The surface covered on YigI, a medium/long-chain acyl-CoA thioesterase from Mycobacterium, consists of a largely hydrophobic helix face, a neighboring strand and a histidine-bearing loop that follows the helix. The binder is a nanobody, numbered sequentially rather than by an antibody scheme. All structures and binding effects here are computed estimates, untested by experiment.

Target sequence: MATLGAELRSIQPGLAEVEVPFLPGLSQQDGFFHAGVTIAILDTACGYAALTLMAHGSRVLTVELKVNLLAPAVGDRLRAHGEVLRPGRNLTVCRGDAYVVNGDDEKRVATILTTMTAVAAQDPTPTDLT

Starting nanobody: EVQLQESGGGLVQAGGSLRLSCAASGRTFSINVMGWFRQAPGKEREFVAEIMVDIGNTYYADSVKGRFTISRDNAKNTVYLQMNSLKPEDTAVYYCAARDLMSQEPAYWGQGTQVTVSS

Backbone model:
Amino acid sequence: MATLGAELRSIQPGLAEVEVPFLPGLSQQDGFFHAGVTIAILDTACGYAALTLMAHGSRVLTVELKVNLLAPAVGDRLRAHGEVLRPGRNLTVCRGDAYVVNGDDEKRVATILTTMTAVAAQDPTPTDLT
Amino acid sequence: EVQLQESGGGLVQAGGSLRLSCAASGRTFSINVMGWFRQAPGKEREFVAEIMVDIGNTYYADSVKGRFTISRDNAKNTVYLQMNSLKPEDTAVYYCAARDLMSQEPAYWGQGTQVTVSS
């Protein structure tokens, strides 16, 4: 979050919205947001959404994700929406969309489907996982 | 930067009640979980209660469940800890704490307020 300059814009049960402004270090040649930035902000938005429904003290870990990059990410800000589709004790399935924002205009540039898991903070993963 | 200011501590008899307040100021949009920890002399700081300020979910340590209630007033950026049925073992310095939901540990702490419960 802090490394990208991303800000949490809103949070509700099972929903989150995250935004990052355009910075030269976040762009590819030609002024596009780097695809890795788009993927990271989508994953982050889904992580926040999942955490709102996970047990107290949980950490969220991404088990898998698939991102489709739909259009060039050209704009003043990159905004991601994350939504829990299926909460669960062990696995939480989320979806999300990323938009570039230019003034009042938004254009969807990517989608994500992700599976996340909760790890308890007070019961850390044992070293016997070999 | 976020600043947290506690108030409401003091001396109370066992079985009594106190209400602590914590007012947040500064960049409060960067925090979404607020709560309370306490530290008795010679002991480690321990979790007491927390609230997700945007959605209202609450969590309590087992030792205070049913006796303490955390609540919020988002218009004032303030959380409260209502402490009922106080016991001598509740005696501690109580610290307000704030964190981002994605973070495991509080990033911001108040200066603490003393709660003393006498027999």

From CDR3, Asp100 hydrogen-bonds to target Tyr48, while Leu101 and Met102 lie against the helix around target Tyr48 and Leu51. From CDR2, Asp54 and Ile55 cover target Ile11 on the strand. Binder Phe47, Glu50 and Tyr59 gather around target His56 in the loop. Each design is compared with the parent sequence, the best one so far.

The first design, Glu50Gln/Tyr59Gln, ranks far lower than the starting sequence. Both original residues touch target His56, and Glu50 also hydrogen-bonds to it. Removing a charge and an aromatic ring together plausibly undermines that site, although the variant yields no reliable pose to inspect.

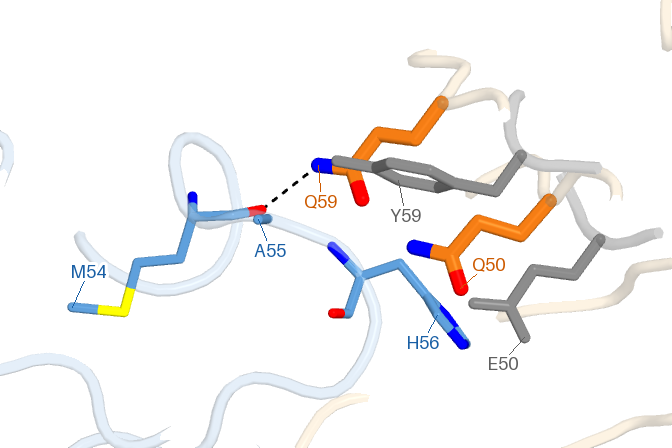
Glu50Gln/Tyr59Gln beside target Met54, Ala55 and His56, with old side chains gray, new ones orange and target residues blue. Only one of the repeated predictions is pictured each time, with dashes for its possible hydrogen bonds; the text counts only contacts that most of the models share.

With Ile55Ala/Tyr59Asp, predicted affinity decreases sharply. Binder Ile55 normally spans target Ile11, Gln12 and Pro13, a patch that alanine is probably too small to cover. Aspartate also removes the ring beside target His56, so either substitution could explain why the nanobody has no clear placement.

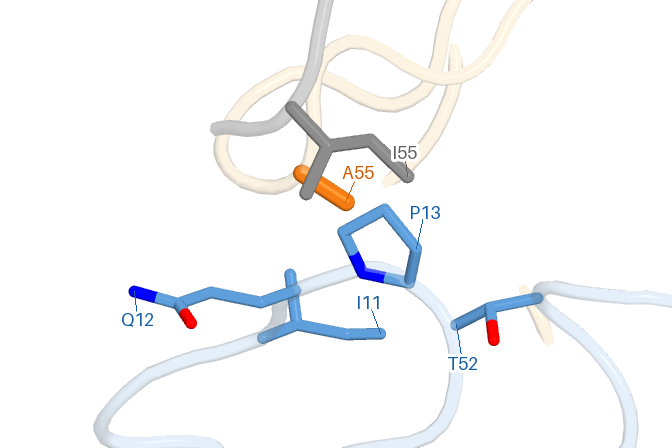
Ile55Ala with target Ile11, Gln12, Pro13 and Thr52.

Ile55Lys/Tyr59Thr is far inferior by the score. Lysine would bring a charge to the mostly nonpolar patch around target Ile11, and threonine offers target His56 much less surface than tyrosine. Both are inferences from the parent sequence, since the new complex is uncertain.

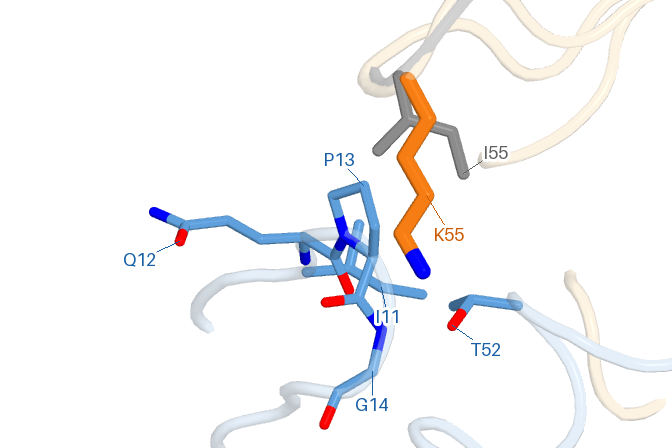
Ile55Lys overlaid on the parent pose, near target Ile11, Gln12, Pro13 and Thr52.

The pair Ile55Tyr/Asn57Asp is expected to hurt binding badly. Tyrosine may be too bulky where isoleucine meets the target strand, while aspartate adds a charge where binder Asn57 only grazes target Thr52. No dependable structure emerges to separate these effects.

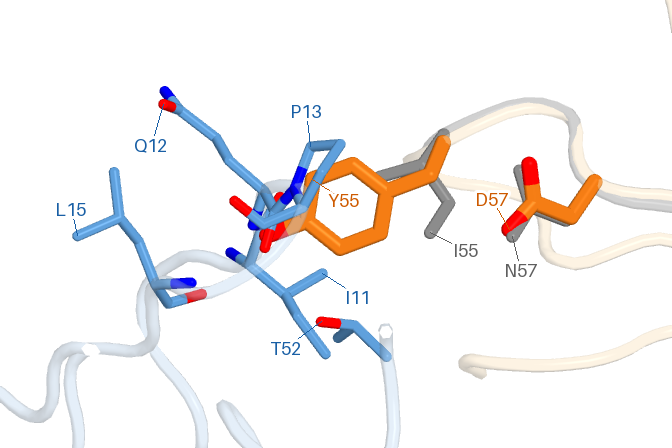
Ile55Tyr/Asn57Asp placed on the parent pose, with target Ile11, Gln12, Pro13, Leu15 and Thr52.

Tyr59Phe/Leu101Phe ranks much worse. The first substitution removes just a hydroxyl near target His56, while the second puts a rigid ring where leucine fits against target Tyr48 and Leu51. Crowding at the helix is a reasonable guess, but the pose is unresolved and the hydroxyl may matter too.

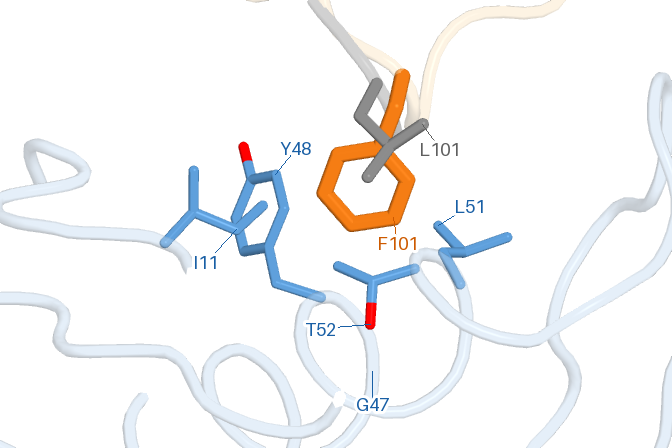
Leu101Phe superimposed on the parent pose, among target Ile11, Gly47, Tyr48, Leu51 and Thr52.

For Asp54His/Asp100Ser, the decrease in predicted affinity is large. Serine may be too short to keep the hydrogen bond from binder Asp100 to target Tyr48, and histidine brings a ring up to target Ile11. The model settles on no convincing arrangement.

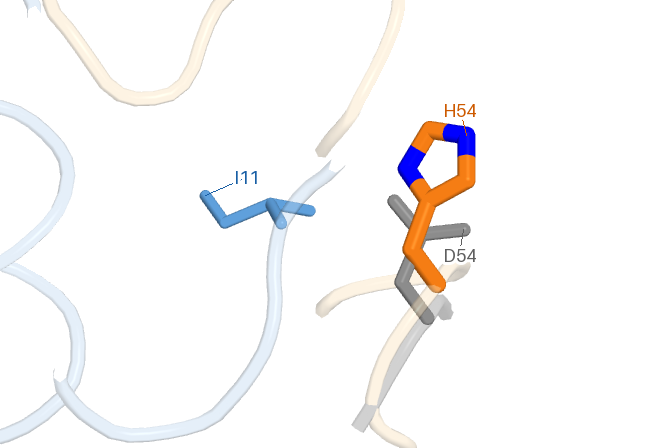
Asp54His next to target Ile11.

Met52Ile/Asp54Gln ranks higher and becomes the parent sequence. Binder Met52 only brushes target Leu51, and its replacement makes no consistent target contact. Gln54 rests on target Ile11 as the aspartate does, so the contacts alone do not explain the gain. A neutral amide may suit that hydrophobic neighbor better, or isoleucine may help shape CDR2.

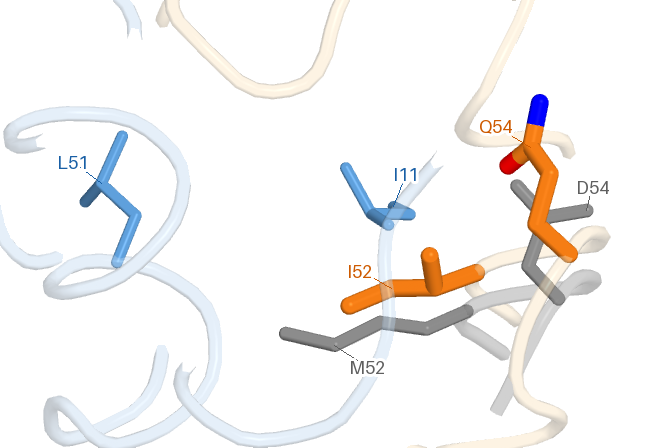
Met52Ile/Asp54Gln with target Ile11 and Leu51.

On this background, Glu50Tyr/Ile55Val ranks far lower. Tyrosine replaces the carboxylate that hydrogen-bonds to target His56. Valine shortens a side chain that now reaches target Thr52 as well as Ile11, Gln12 and Pro13. Both sites may suffer, though the new contacts cannot be assigned.

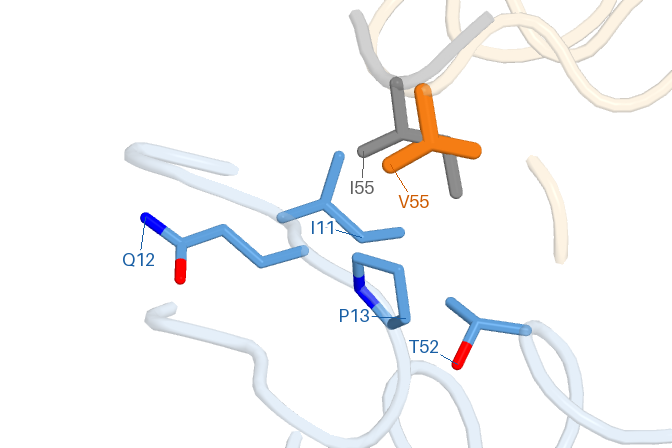
Ile55Val beside target Ile11, Gln12, Pro13 and Thr52.

Ile52Leu/Ile55Gly is expected to hurt greatly. Binder position 52 has no regular contact to lose, whereas glycine removes the whole side chain facing the target strand and may loosen CDR2. That makes position 55 the likelier cause, although the substitutions come together and leave no trustworthy pose.

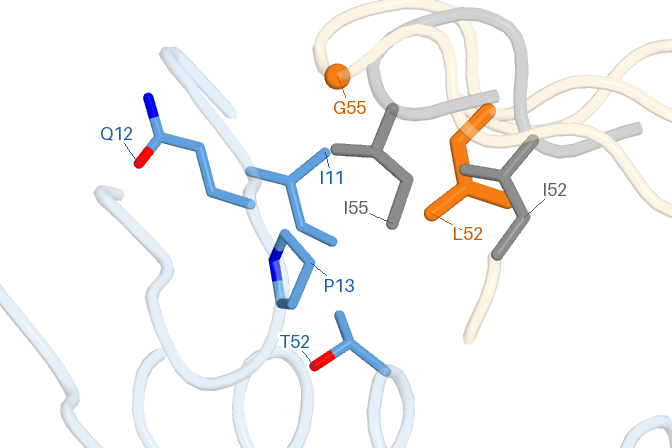
Ile52Leu/Ile55Gly near target Ile11, Gln12, Pro13 and Thr52.

In CDR3, Leu101Glu/Met102Ile is much inferior by the score. The original pair covers target Gly47, Tyr48 and Leu51. Glutamate would put a charge on this hydrophobic face, and branched isoleucine may not reach as far as flexible methionine. How the variant would sit remains unclear.

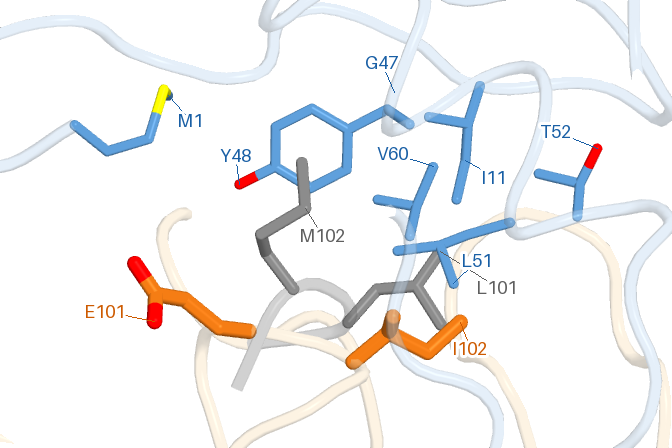
Leu101Glu/Met102Ile overlaid on the parent pose, with target residues including Gly47, Tyr48, Leu51 and Val60.

Ile55Met/Asn57Asp ranks worse, though less drastically. Binder Met55 still reaches target Ile11, Pro13 and Thr52 but gives up Gln12, and Asp57 loses the asparagine's faint contact with target Thr52. Methionine seems a partial stand-in for isoleucine, though the added negative charge could also be responsible.

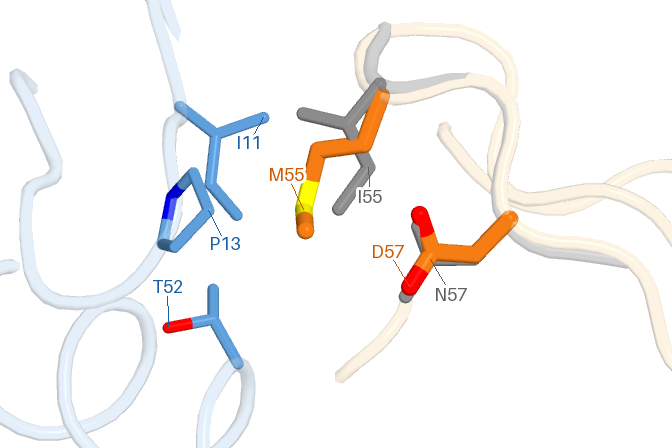
Ile55Met/Asn57Asp near target Ile11, Pro13 and Thr52, with the parent binder superimposed on the new pose.

With Asn57Lys/Glu105Ile, predicted affinity increases, and both substitutions join the parent sequence. Where asparagine only skims target Thr52, Lys57 hydrogen-bonds to the backbone of target Thr52 and Met54. A long, positively charged donor suits the carbonyls typically exposed at the end of a helix. Elsewhere, framework Phe37 and Trp109 gain contact with target Pro126, while binder Glu50 stops packing against target His56 but keeps its hydrogen bond. Neither residue at binder position 105 steadily touches the target, so lysine is the more obvious explanation, but an indirect contribution from Ile105 remains possible.

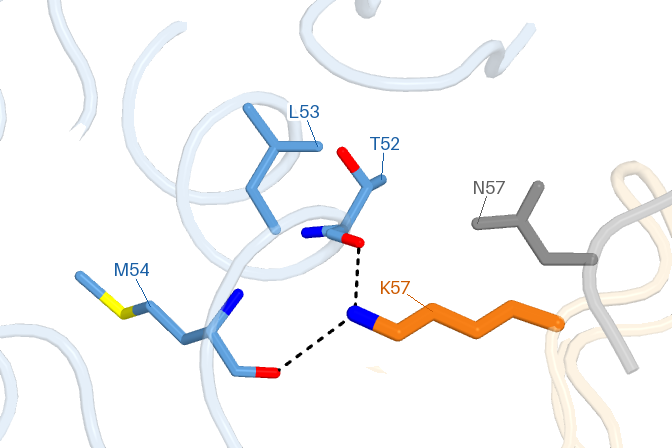
Asn57Lys with target Thr52, Leu53 and Met54.

Gln54Tyr/Arg99Asp ranks far lower than this new parent sequence. Tyrosine, like histidine earlier, may fit poorly against target Ile11. Binder Arg99 has only marginal contact with target His56, but reversing its charge could disturb CDR3. Without a credible pose, both ideas stay tentative.

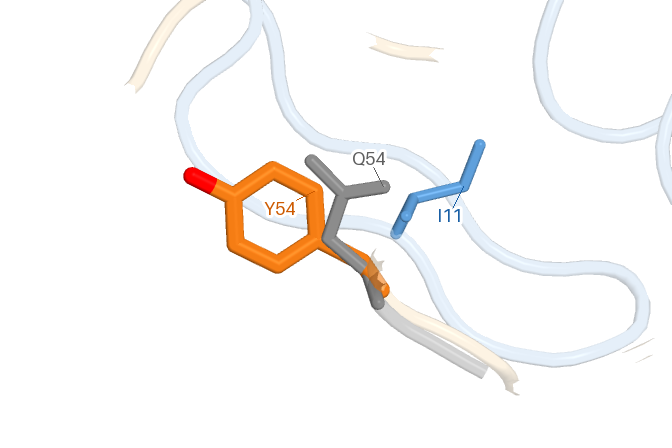
Gln54Tyr placed on the parent pose beside target Ile11.

Introducing Glu50Tyr/Lys57Tyr is expected to hurt severely. It replaces both the hydrogen-bond partner of target His56 and the donor to the backbone of target Thr52 and Met54. Bulky phenol rings probably cannot reproduce that geometry, and no well-defined complex results.

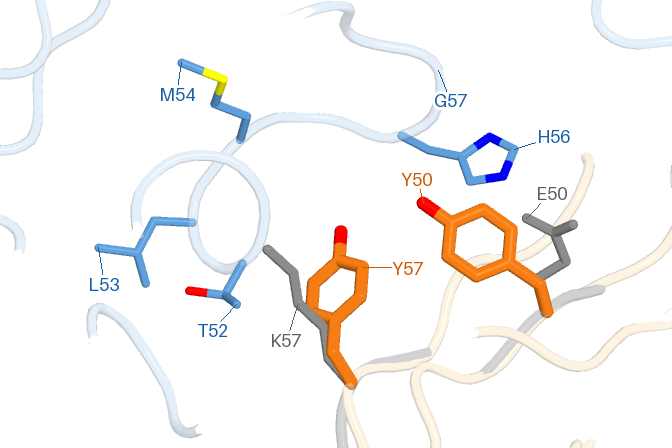
Glu50Tyr/Lys57Tyr overlaid on the parent pose, along target Thr52, Leu53, Met54, His56 and Gly57.

Glu50Pro/Gln104Gly ranks far worse. Proline cannot keep the hydrogen bond to target His56 and may distort the nanobody's own strand, while glycine removes the side chain lying against target Arg59. Either could account for the poorly determined binding mode.

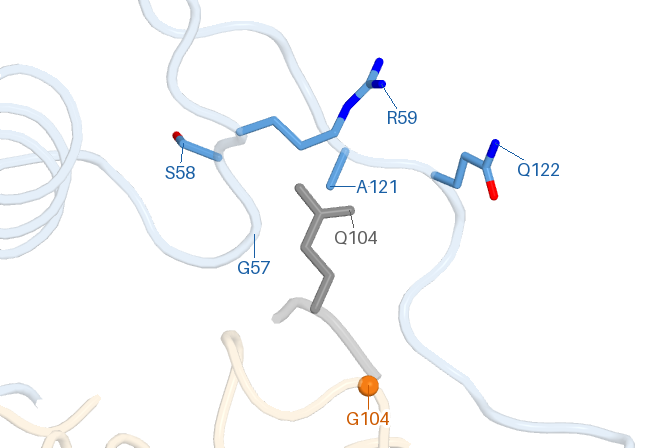
Gln104Gly with target Gly57, Ser58, Arg59, Ala121 and Gln122.

The best design overall is Met52Ile/Asp54Gln/Asn57Lys/Glu105Ile, which ranks far higher than the start and has a confidently modeled interface.

Final nanobody: EVQLQESGGGLVQAGGSLRLSCAASGRTFSINVMGWFRQAPGKEREFVAEIIVQIGKTYYADSVKGRFTISRDNAKNTVYLQMNSLKPEDTAVYYCAARDLMSQIPAYWGQGTQVTVSS

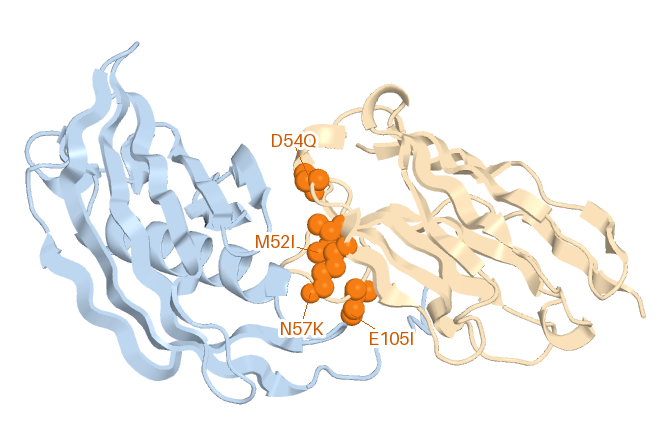
The whole final complex, with the target pale blue, the binder pale orange and the side chains of Met52Ile/Asp54Gln/Asn57Lys/Glu105Ile as orange spheres.

The predictions favor a binder that covers the target's hydrophobic surface with nonaromatic, nonpolar side chains: Ile55 over target Ile11, Gln12, Pro13 and Thr52, and Leu101 and Met102 on the helix around target Tyr48 and Leu51. Around these they favor hydrogen bonds from acidic Glu50 to target His56, from Asp100 to target Tyr48, and from a long donor, Lys57, to the target backbone where the helix ends. Neutral Gln54 sits against target Ile11, and Gln104 against target Arg59. Aromatic Phe47 and Tyr59 flank target His56, while framework Phe37, Arg45 and Trp109 meet target Pro126.

The models disfavor designs that replace binder Glu50, Ile55 or Tyr59, put a ring at position 54 or an acid at 57, or alter the CDR3 stretch from Asp100 to Met102. Because every substitution is tested with a partner, these preferences are firmer for the combinations than for any single residue.